The target was an SRPBCC family protein from Actinomycetes.

Target sequence: MEQPVSESIRIAVPPEAVYRAVANVGDMGRWSPECTGAQVKDVGAAGLQAGDRFTGRNAVARRPPWSTRCTVTAAEPGRRFTFEVRGVGLPVAEWSYAFAPTADGRSTEVTETWVDQRGPLMWVLSTLVSGVRDRSAHNRRTMRVTLARLKESLESEYEAA

Starting minibinder sequence: SDRFDALLDRLDDLIDNGSNDPDAAERIPDGALDALEDGEISNDSEVDRLLERLERRVKRAARRNGDDDDADELMRAIRASVRFIYRMAEERRR

The two are predicted to dock like this:
Amino acid sequence: MEQPVSESIRIAVPPEAVYRAVANVGDMGRWSPECTGAQVKDVGAAGLQAGDRFTGRNAVARRPPWSTRCTVTAAEPGRRFTFEVRGVGLPVAEWSYAFAPTADGRSTEVTETWVDQRGPLMWVLSTLVSGVRDRSAHNRRTMRVTLARLKESLESEYEAA
Amino acid sequence: SDRFDALLDRLDDLIDNGSNDPDAAERIPDGALDALEDGEISNDSEVDRLLERLERRVKRAARRNGDDDDADELMRAIRASVRFIYRMAEERRR
Repeated sequence: MEQPVSESIRIAVPPEAVYRAVANVGDMGRWSPECTGAQVKDVGAAGLQAGDRFTGRNAVARRPPWSTRCTVTAAEPGRRFTFEVRGVGLPVAEWSYAFAPTADGRSTEVTETWVDQRGPLMWVLSTLVSGVRDRSAHNRRTMRVTLARLKESLESEYEAA
Repeated sequence: SDRFDALLDRLDDLIDNGSNDPDAAERIPDGALDALEDGEISNDSEVDRLLERLERRVKRAARRNGDDDDADELMRAIRASVRFIYRMAEERRR
């Protein structure tokens, strides 16, 4: 079991817009080096809600891809989006995104947090599948990349609108 | 081989008891990958035995949670990875 990892970035986009991009999990492959996409079934007009499920698709270099089952545990527009990850019903991780507006409301401080929930079988399985030895160090790196790509994408799109 | 049997015993002990020791938890993912890379698996029969053992545990977990398709996909990925590691280690010994 590893310690939680958090990374933050400021994005020059209001919190509700950043939240919508993050909560649209099908687009995660645009930013994440490891998540290549997600499959989301029958989502209501309000988007994903607490209790909703989706399937994440993942890959690291030179390894076969794998799927994980995800359940949204918090969906608070412009404030918080959290989901838990399971593989074959075993706990894997909790991922959360917190959104805090700057004083003028035009920018957002986004904090991404990963909490390791793996038990021993999942430690072995996930290490064999991914080849990742230090999941905390690996995730800190990929989380920084994800946040930087999210910032670049959203600031470009928001300016053009 | 005796090294391989010891590997299986360490993996079983980790899986059954490892969550009670946080220091072991930090070291054992590396130990499992190192064991595969260091050639503690010496032949195809030992690869098959390892994969069968892991598959039984994965399928048991999947049955408890109704995730049989998830188990099949995960085991395909694990088989491919273990065989890749084994082949690389075998080639280095030639």

All structures and changes in binding described here were computed predictions, and none was measured experimentally.

## Round 1: I78Y

The starting design served as the first template, the best design so far on which replacements were made. Its I78, in helix 4, lay against target L125 and V129. With I78Y, it became a poorer predicted binder. Tyrosine kept both contacts and added target L128, but its polar hydroxyl may have been ill suited to this hydrophobic patch.

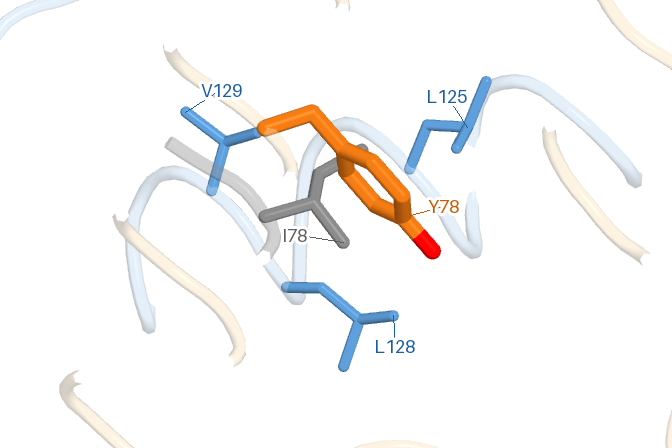
I78Y, with the old side chain in gray, the new in orange, and target L125, L128 and V129 in blue. In every panel, a dashed line is a polar contact in that particular model; the text goes by what most predictions agree on, which may be fewer bonds.

## Round 2: D70E+E73L+I78L

In helix 4, D70 touched target R69 and V88, E73 formed a salt bridge with target R57 and a hydrogen bond with S67, and I78 met target L125 and V129. D70E+E73L+I78L left predicted binding about the same, and the template was kept. E70 gained a salt bridge to target R69 and a hydrogen bond to the V88 backbone, L78 added target L128, and L73 made no lasting contact. Gains and losses may have cancelled.

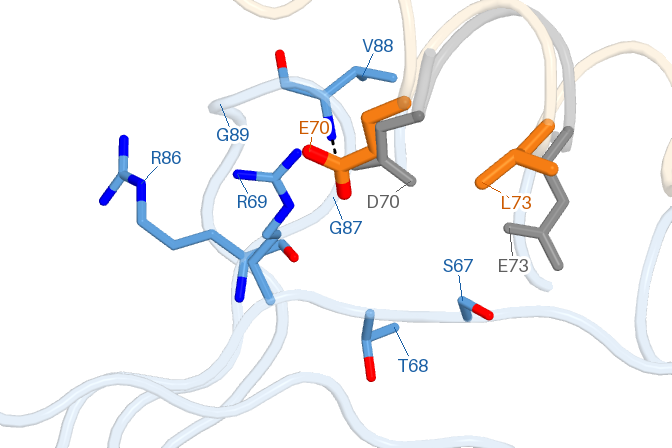
D70E+E73L beside target S67, R69 and V88.

## Round 3: S81W

S81W replaced a helix 4 serine that hydrogen-bonded to the backbone of target L128. The variant was expected to be a weaker binder. Tryptophan retained that bond and reached target R63 and G131, but binder L33 lost target T127 and G131, suggesting that the bulky ring displaced helix 2.

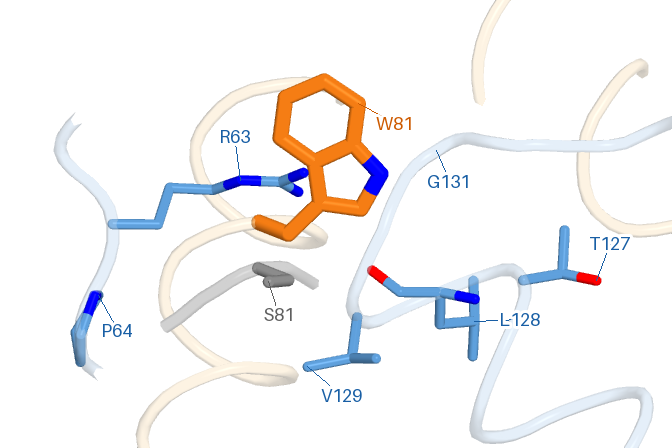
S81W with target R63, L128 and G131.

## Round 4: P29Q+L36A+E73D

In helix 2, P29 rested on target W123 and T127 and L36 grazed target L128, while E73 in helix 4 engaged target R57 and S67. P29Q+L36A+E73D gave a poorer predicted binder. Q29 kept the proline's partners, but neither A36 nor D73 held a persistent contact. Shortening these two side chains may have been costly, although no replacement could be blamed individually.

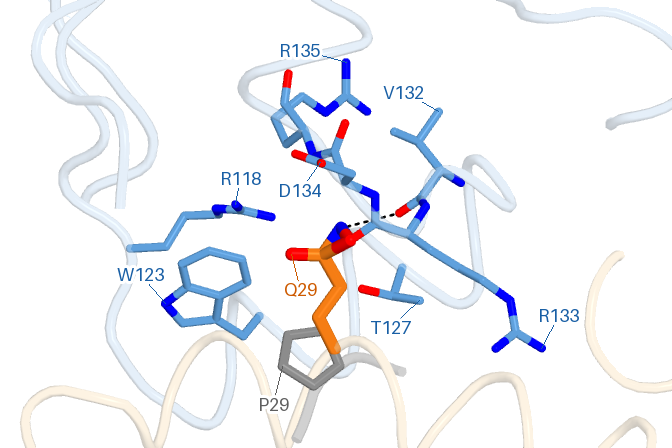
P29Q near target W123 and T127.

## Round 5: L33V

L33V shortened a helix 2 leucine that lay across target T127, G131 and R133. Predicted binding was essentially unchanged. Valine touched only R133 of the three, so the other two contacts appeared dispensable here.

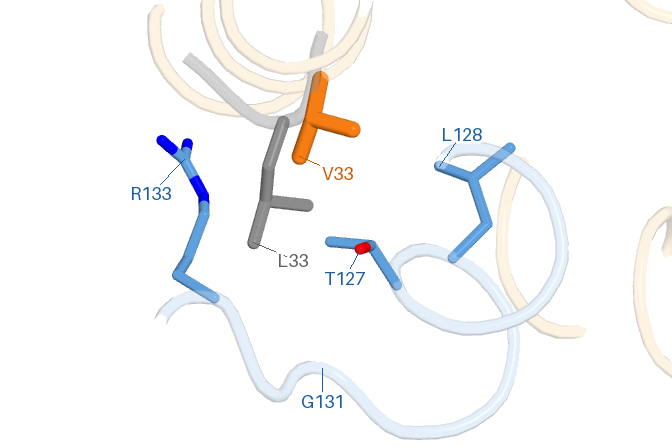
L33V facing target T127, G131 and R133.

## Round 6: I15L

I15, in helix 1, contacted target L121. The I15L variant was expected to bind about as well as the template. Leucine reached target P120 as well as L121, but exchanging similar hydrophobic side chains probably altered little.

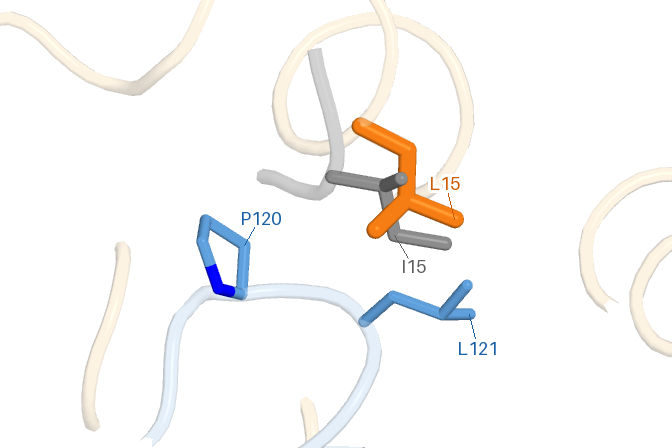
I15L beside target P120 and L121.

## Round 7: I78F

I78F placed an aromatic ring where isoleucine had met target L125 and V129. The result was a comparable predicted binder, and the template stayed. Phenylalanine touched target L125, L128 and V129, just as tyrosine had, which pointed to the hydroxyl, more than the ring, as the liability in round 1.

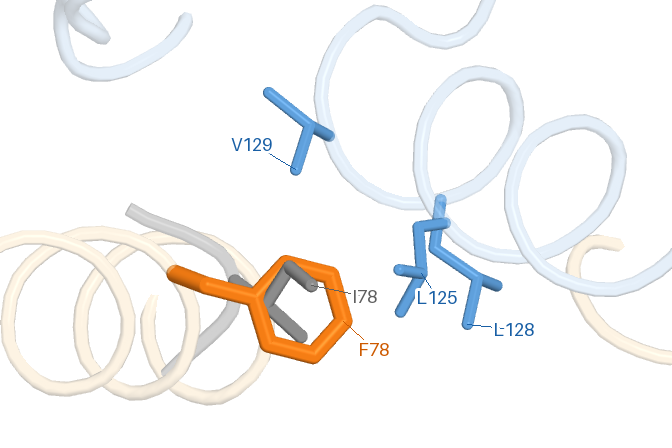
I78F with target L125, L128 and V129, the old binder superimposed on the new pose.

## Round 8: N65E+E73D+A77G

N65 in helix 3 touched target G89, while in helix 4 E73 engaged target R57 and S67 and A77 met target V129. N65E+E73D+A77G was expected to be a weaker binder. E65 still touched target G89 and D73 paired with target R69, but G77 scarcely reached V129. Glycine may have cost both packing and helix stability, though its effect was not isolated.

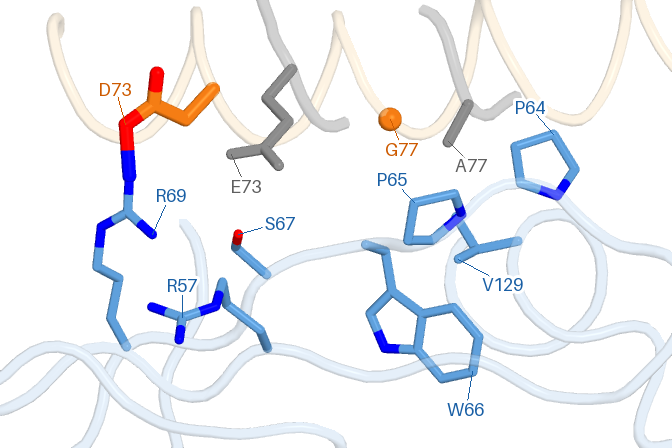
E73D+A77G with target R57, S67, R69 and V129.

## Round 9: P29N

P29N removed the helix 2 proline resting on target W123 and T127. Predicted binding remained at about the template's level. Asparagine kept target T127 and exchanged W123 for V124, suggesting that the proline ring was not essential.

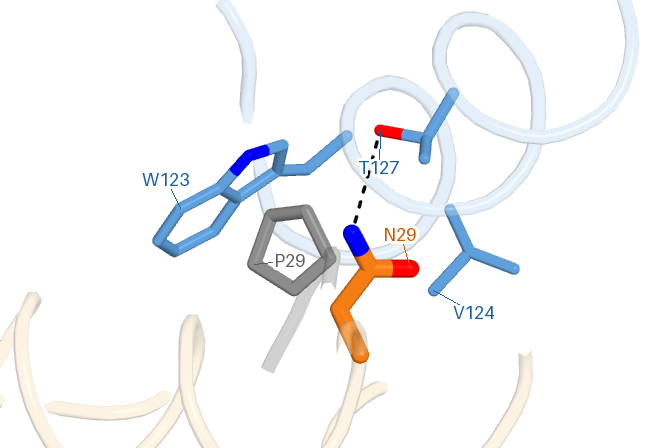
P29N near target W123, V124 and T127.

## Round 10: L33Y

L33Y enlarged the side chain lying against target T127, G131 and R133. The variant was neither a better nor a poorer predicted binder. Tyrosine kept target G131 and R133 and hydrogen-bonded to R63, perhaps offsetting the loss of T127.

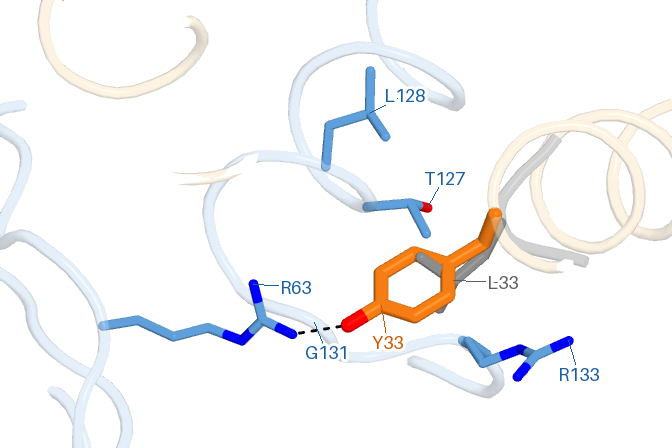
L33Y among target R63, T127, G131 and R133.

## Round 11: L74V+I78W+S81E

Along helix 4, L74 touched target V88, I78 met target L125 and V129, and S81 bonded to the backbone of target L128. L74V+I78W+S81E produced a far poorer predicted binder. V74 and W78 kept their predecessors' partners, whereas E81 lost the hydrogen bond and only brushed target P64 and V129. Bulk at position 78 or a charge beside hydrophobic residues could have contributed, but the causes could not be separated.

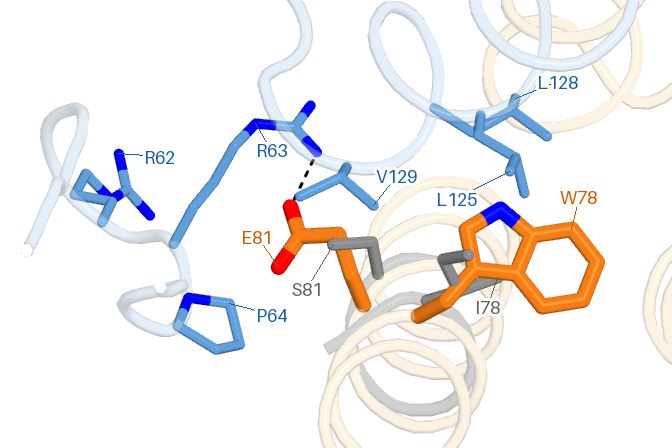
I78W+S81E with target P64, L125, L128 and V129.

## Round 12: D67A+D70E+A77V

Also in helix 4, D67 touched target V88 and hydrogen-bonded to the G89 backbone, D70 lay against target R69 and V88, and A77 met target V129. D67A+D70E+A77V was expected to be a stronger binder and became the template.

A67 gave up the hydrogen bond but stayed on target V88, E70 bonded to that residue's backbone, and V77 reached target W66 as well as V129. The longer reach of glutamate and the added hydrophobic surface of valine plausibly suited these sites. None of the three was tested alone, however, and D70E had been part of a neutral combination in round 2.

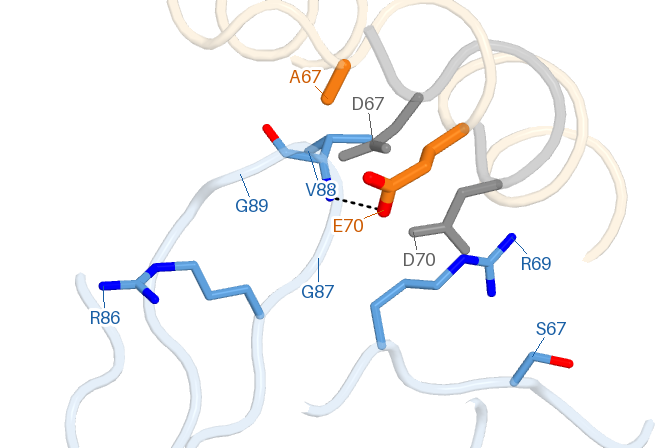
D67A+D70E beside target R69, V88 and G89.

## Round 13: I78L

In the new template, I78 touched only target L125. I78L made no appreciable difference to predicted binding and was not retained. Leucine added target L128 and V129 while binder L54 lost target L125, so packing may simply have been redistributed.

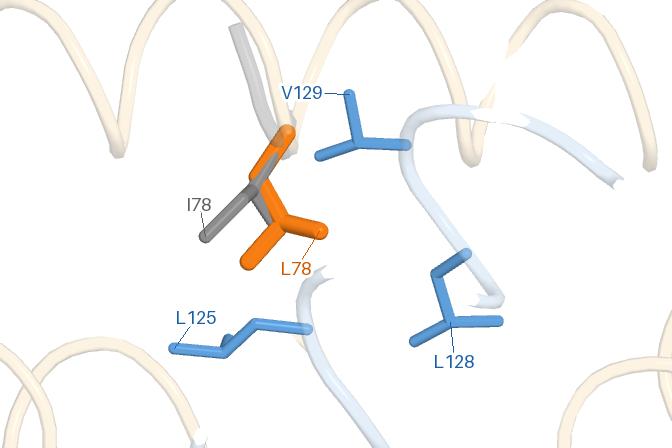
I78L facing target L125, L128 and V129.

## Round 14: F84L

F84, in helix 4, lay against target R62 and R63. F84L yielded a similar predicted binder. Leucine kept only target R63, which implied that the ring's contact with R62 contributed little.

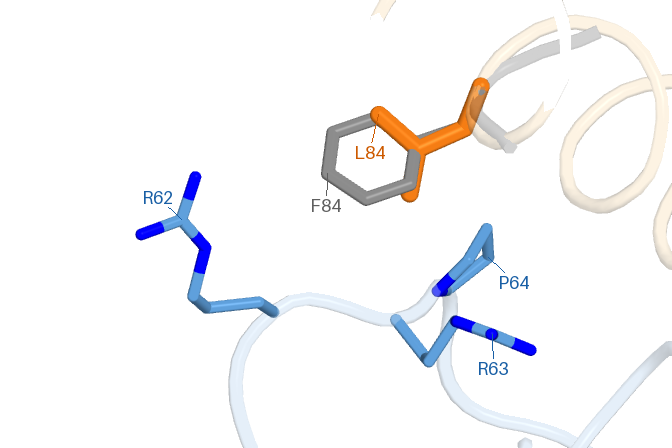
F84L near target R62, R63 and P64.

## Round 15: D30N

D30N neutralized a helix 2 aspartate that formed a salt bridge with target R133 in the template. The variant was a better predicted binder and was carried forward as the template. Asparagine lay against target R133 and hydrogen-bonded to its backbone. Because binder D34 and E37 already paired with that arginine, and target D134 adjoined it, a neutral hydrogen-bond donor may have been more useful than a third negative charge.

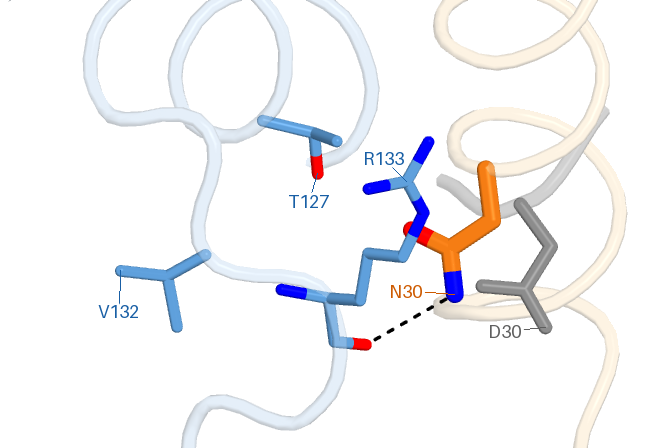
D30N with target T127, V132 and R133.

## Round 16: D34Y+L54Y+I78V

D34 in helix 2 formed a salt bridge with target R133, while L54 in helix 3 and I78 in helix 4 both touched target L125. D34Y+L54Y+I78V was expected to be a much weaker binder. Y34 touched target R133 without the charge pairing, Y54 met target V124 and L125, and V78 kept L125. In helix 1, L11 and L14 lost target V124 and W123, respectively. The missing salt bridge and crowding by Y54 were both plausible causes.

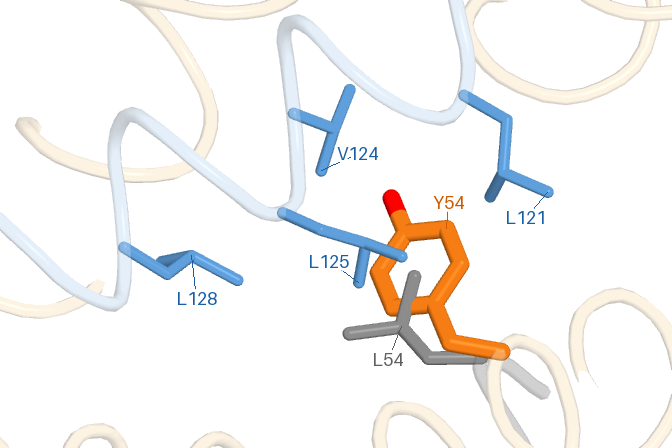
L54Y among target L121, V124, L125 and L128.

## Round 17: N30E+L33H+A67W

Binder N30 bonded to the backbone of target R133, L33 lay across target T127, G131 and R133, and A67 touched target V88. With N30E+L33H+A67W, the design became a far poorer predicted binder. It could not be placed reliably on the target, so no contacts were available to explain the result.

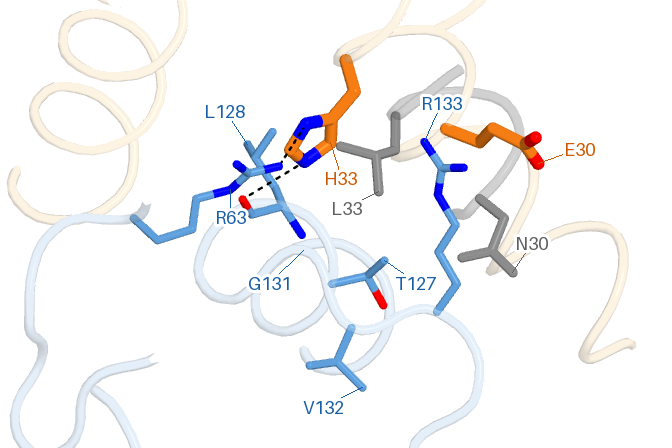
N30E+L33H with target T127, G131 and R133.

## Round 18: D5E

D5E lengthened a helix 1 aspartate that had no consistent contact with the target. Predicted binding stayed about the same, and the template was kept. Glutamate likewise made no lasting contact, which probably accounted for the lack of effect.

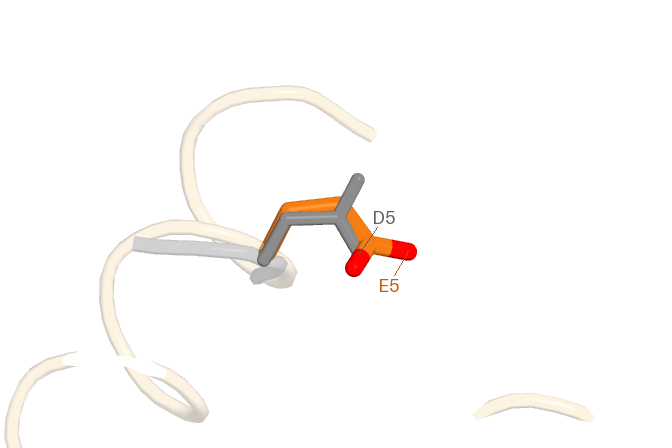
D5E, with no target residue close enough to be drawn.

## The final design and the target's preferences

The best design overall carried D30N+D67A+D70E+A77V, from rounds 12 and 15. It was a far better predicted binder than the starting design, and its interface was modelled with confidence.

Final sequence: SDRFDALLDRLDDLIDNGSNDPDAAERIPNGALDALEDGEISNDSEVDRLLERLERRVKRAARRNGADDEADELMRVIRASVRFIYRMAEERRR

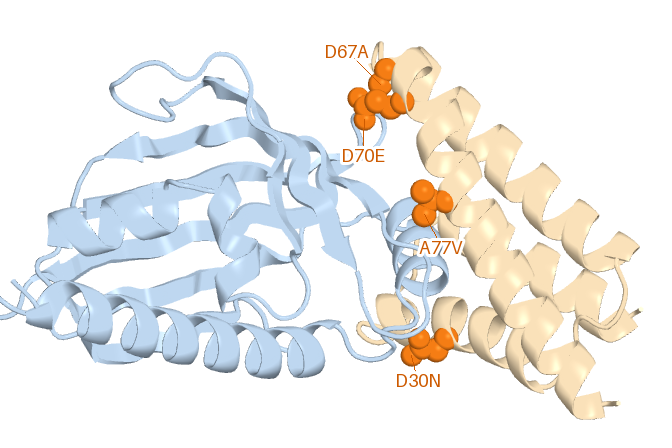
The final complex, with the target in pale blue, the binder in pale orange, and side chains that differ from the start as orange spheres.

The predictions favored a hydrophobic binder surface against the target helix spanning L121 to V129, supplied by binder L11, L14, I15, L54, V58, V77, I78 and V82. Position 78 accepted isoleucine, leucine or phenylalanine about equally, but tyrosine was disfavored. Along helix 4, the preferred combination was a small alanine at 67 beside target V88, a glutamate at 70 reaching that residue's backbone, and a valine at 77 against target W66 and V129.

Around target R133, the predictions favored a neutral amide at binder position 30, with acidic D34 and E37 providing the salt bridges. Binder positions 5, 15, 29, 33 and 84 tolerated the single replacements tried, without gain. The predictions argued against tryptophan at 81 and, less certainly because they occurred only in combinations, against glycine at 77, aspartate at 73, glutamate at 81, tyrosine at 34 or 54, and tryptophan at 67 or 78. Additional contacts alone did not reliably improve predicted binding, which appeared to depend on matching each side chain's size and polarity to its site.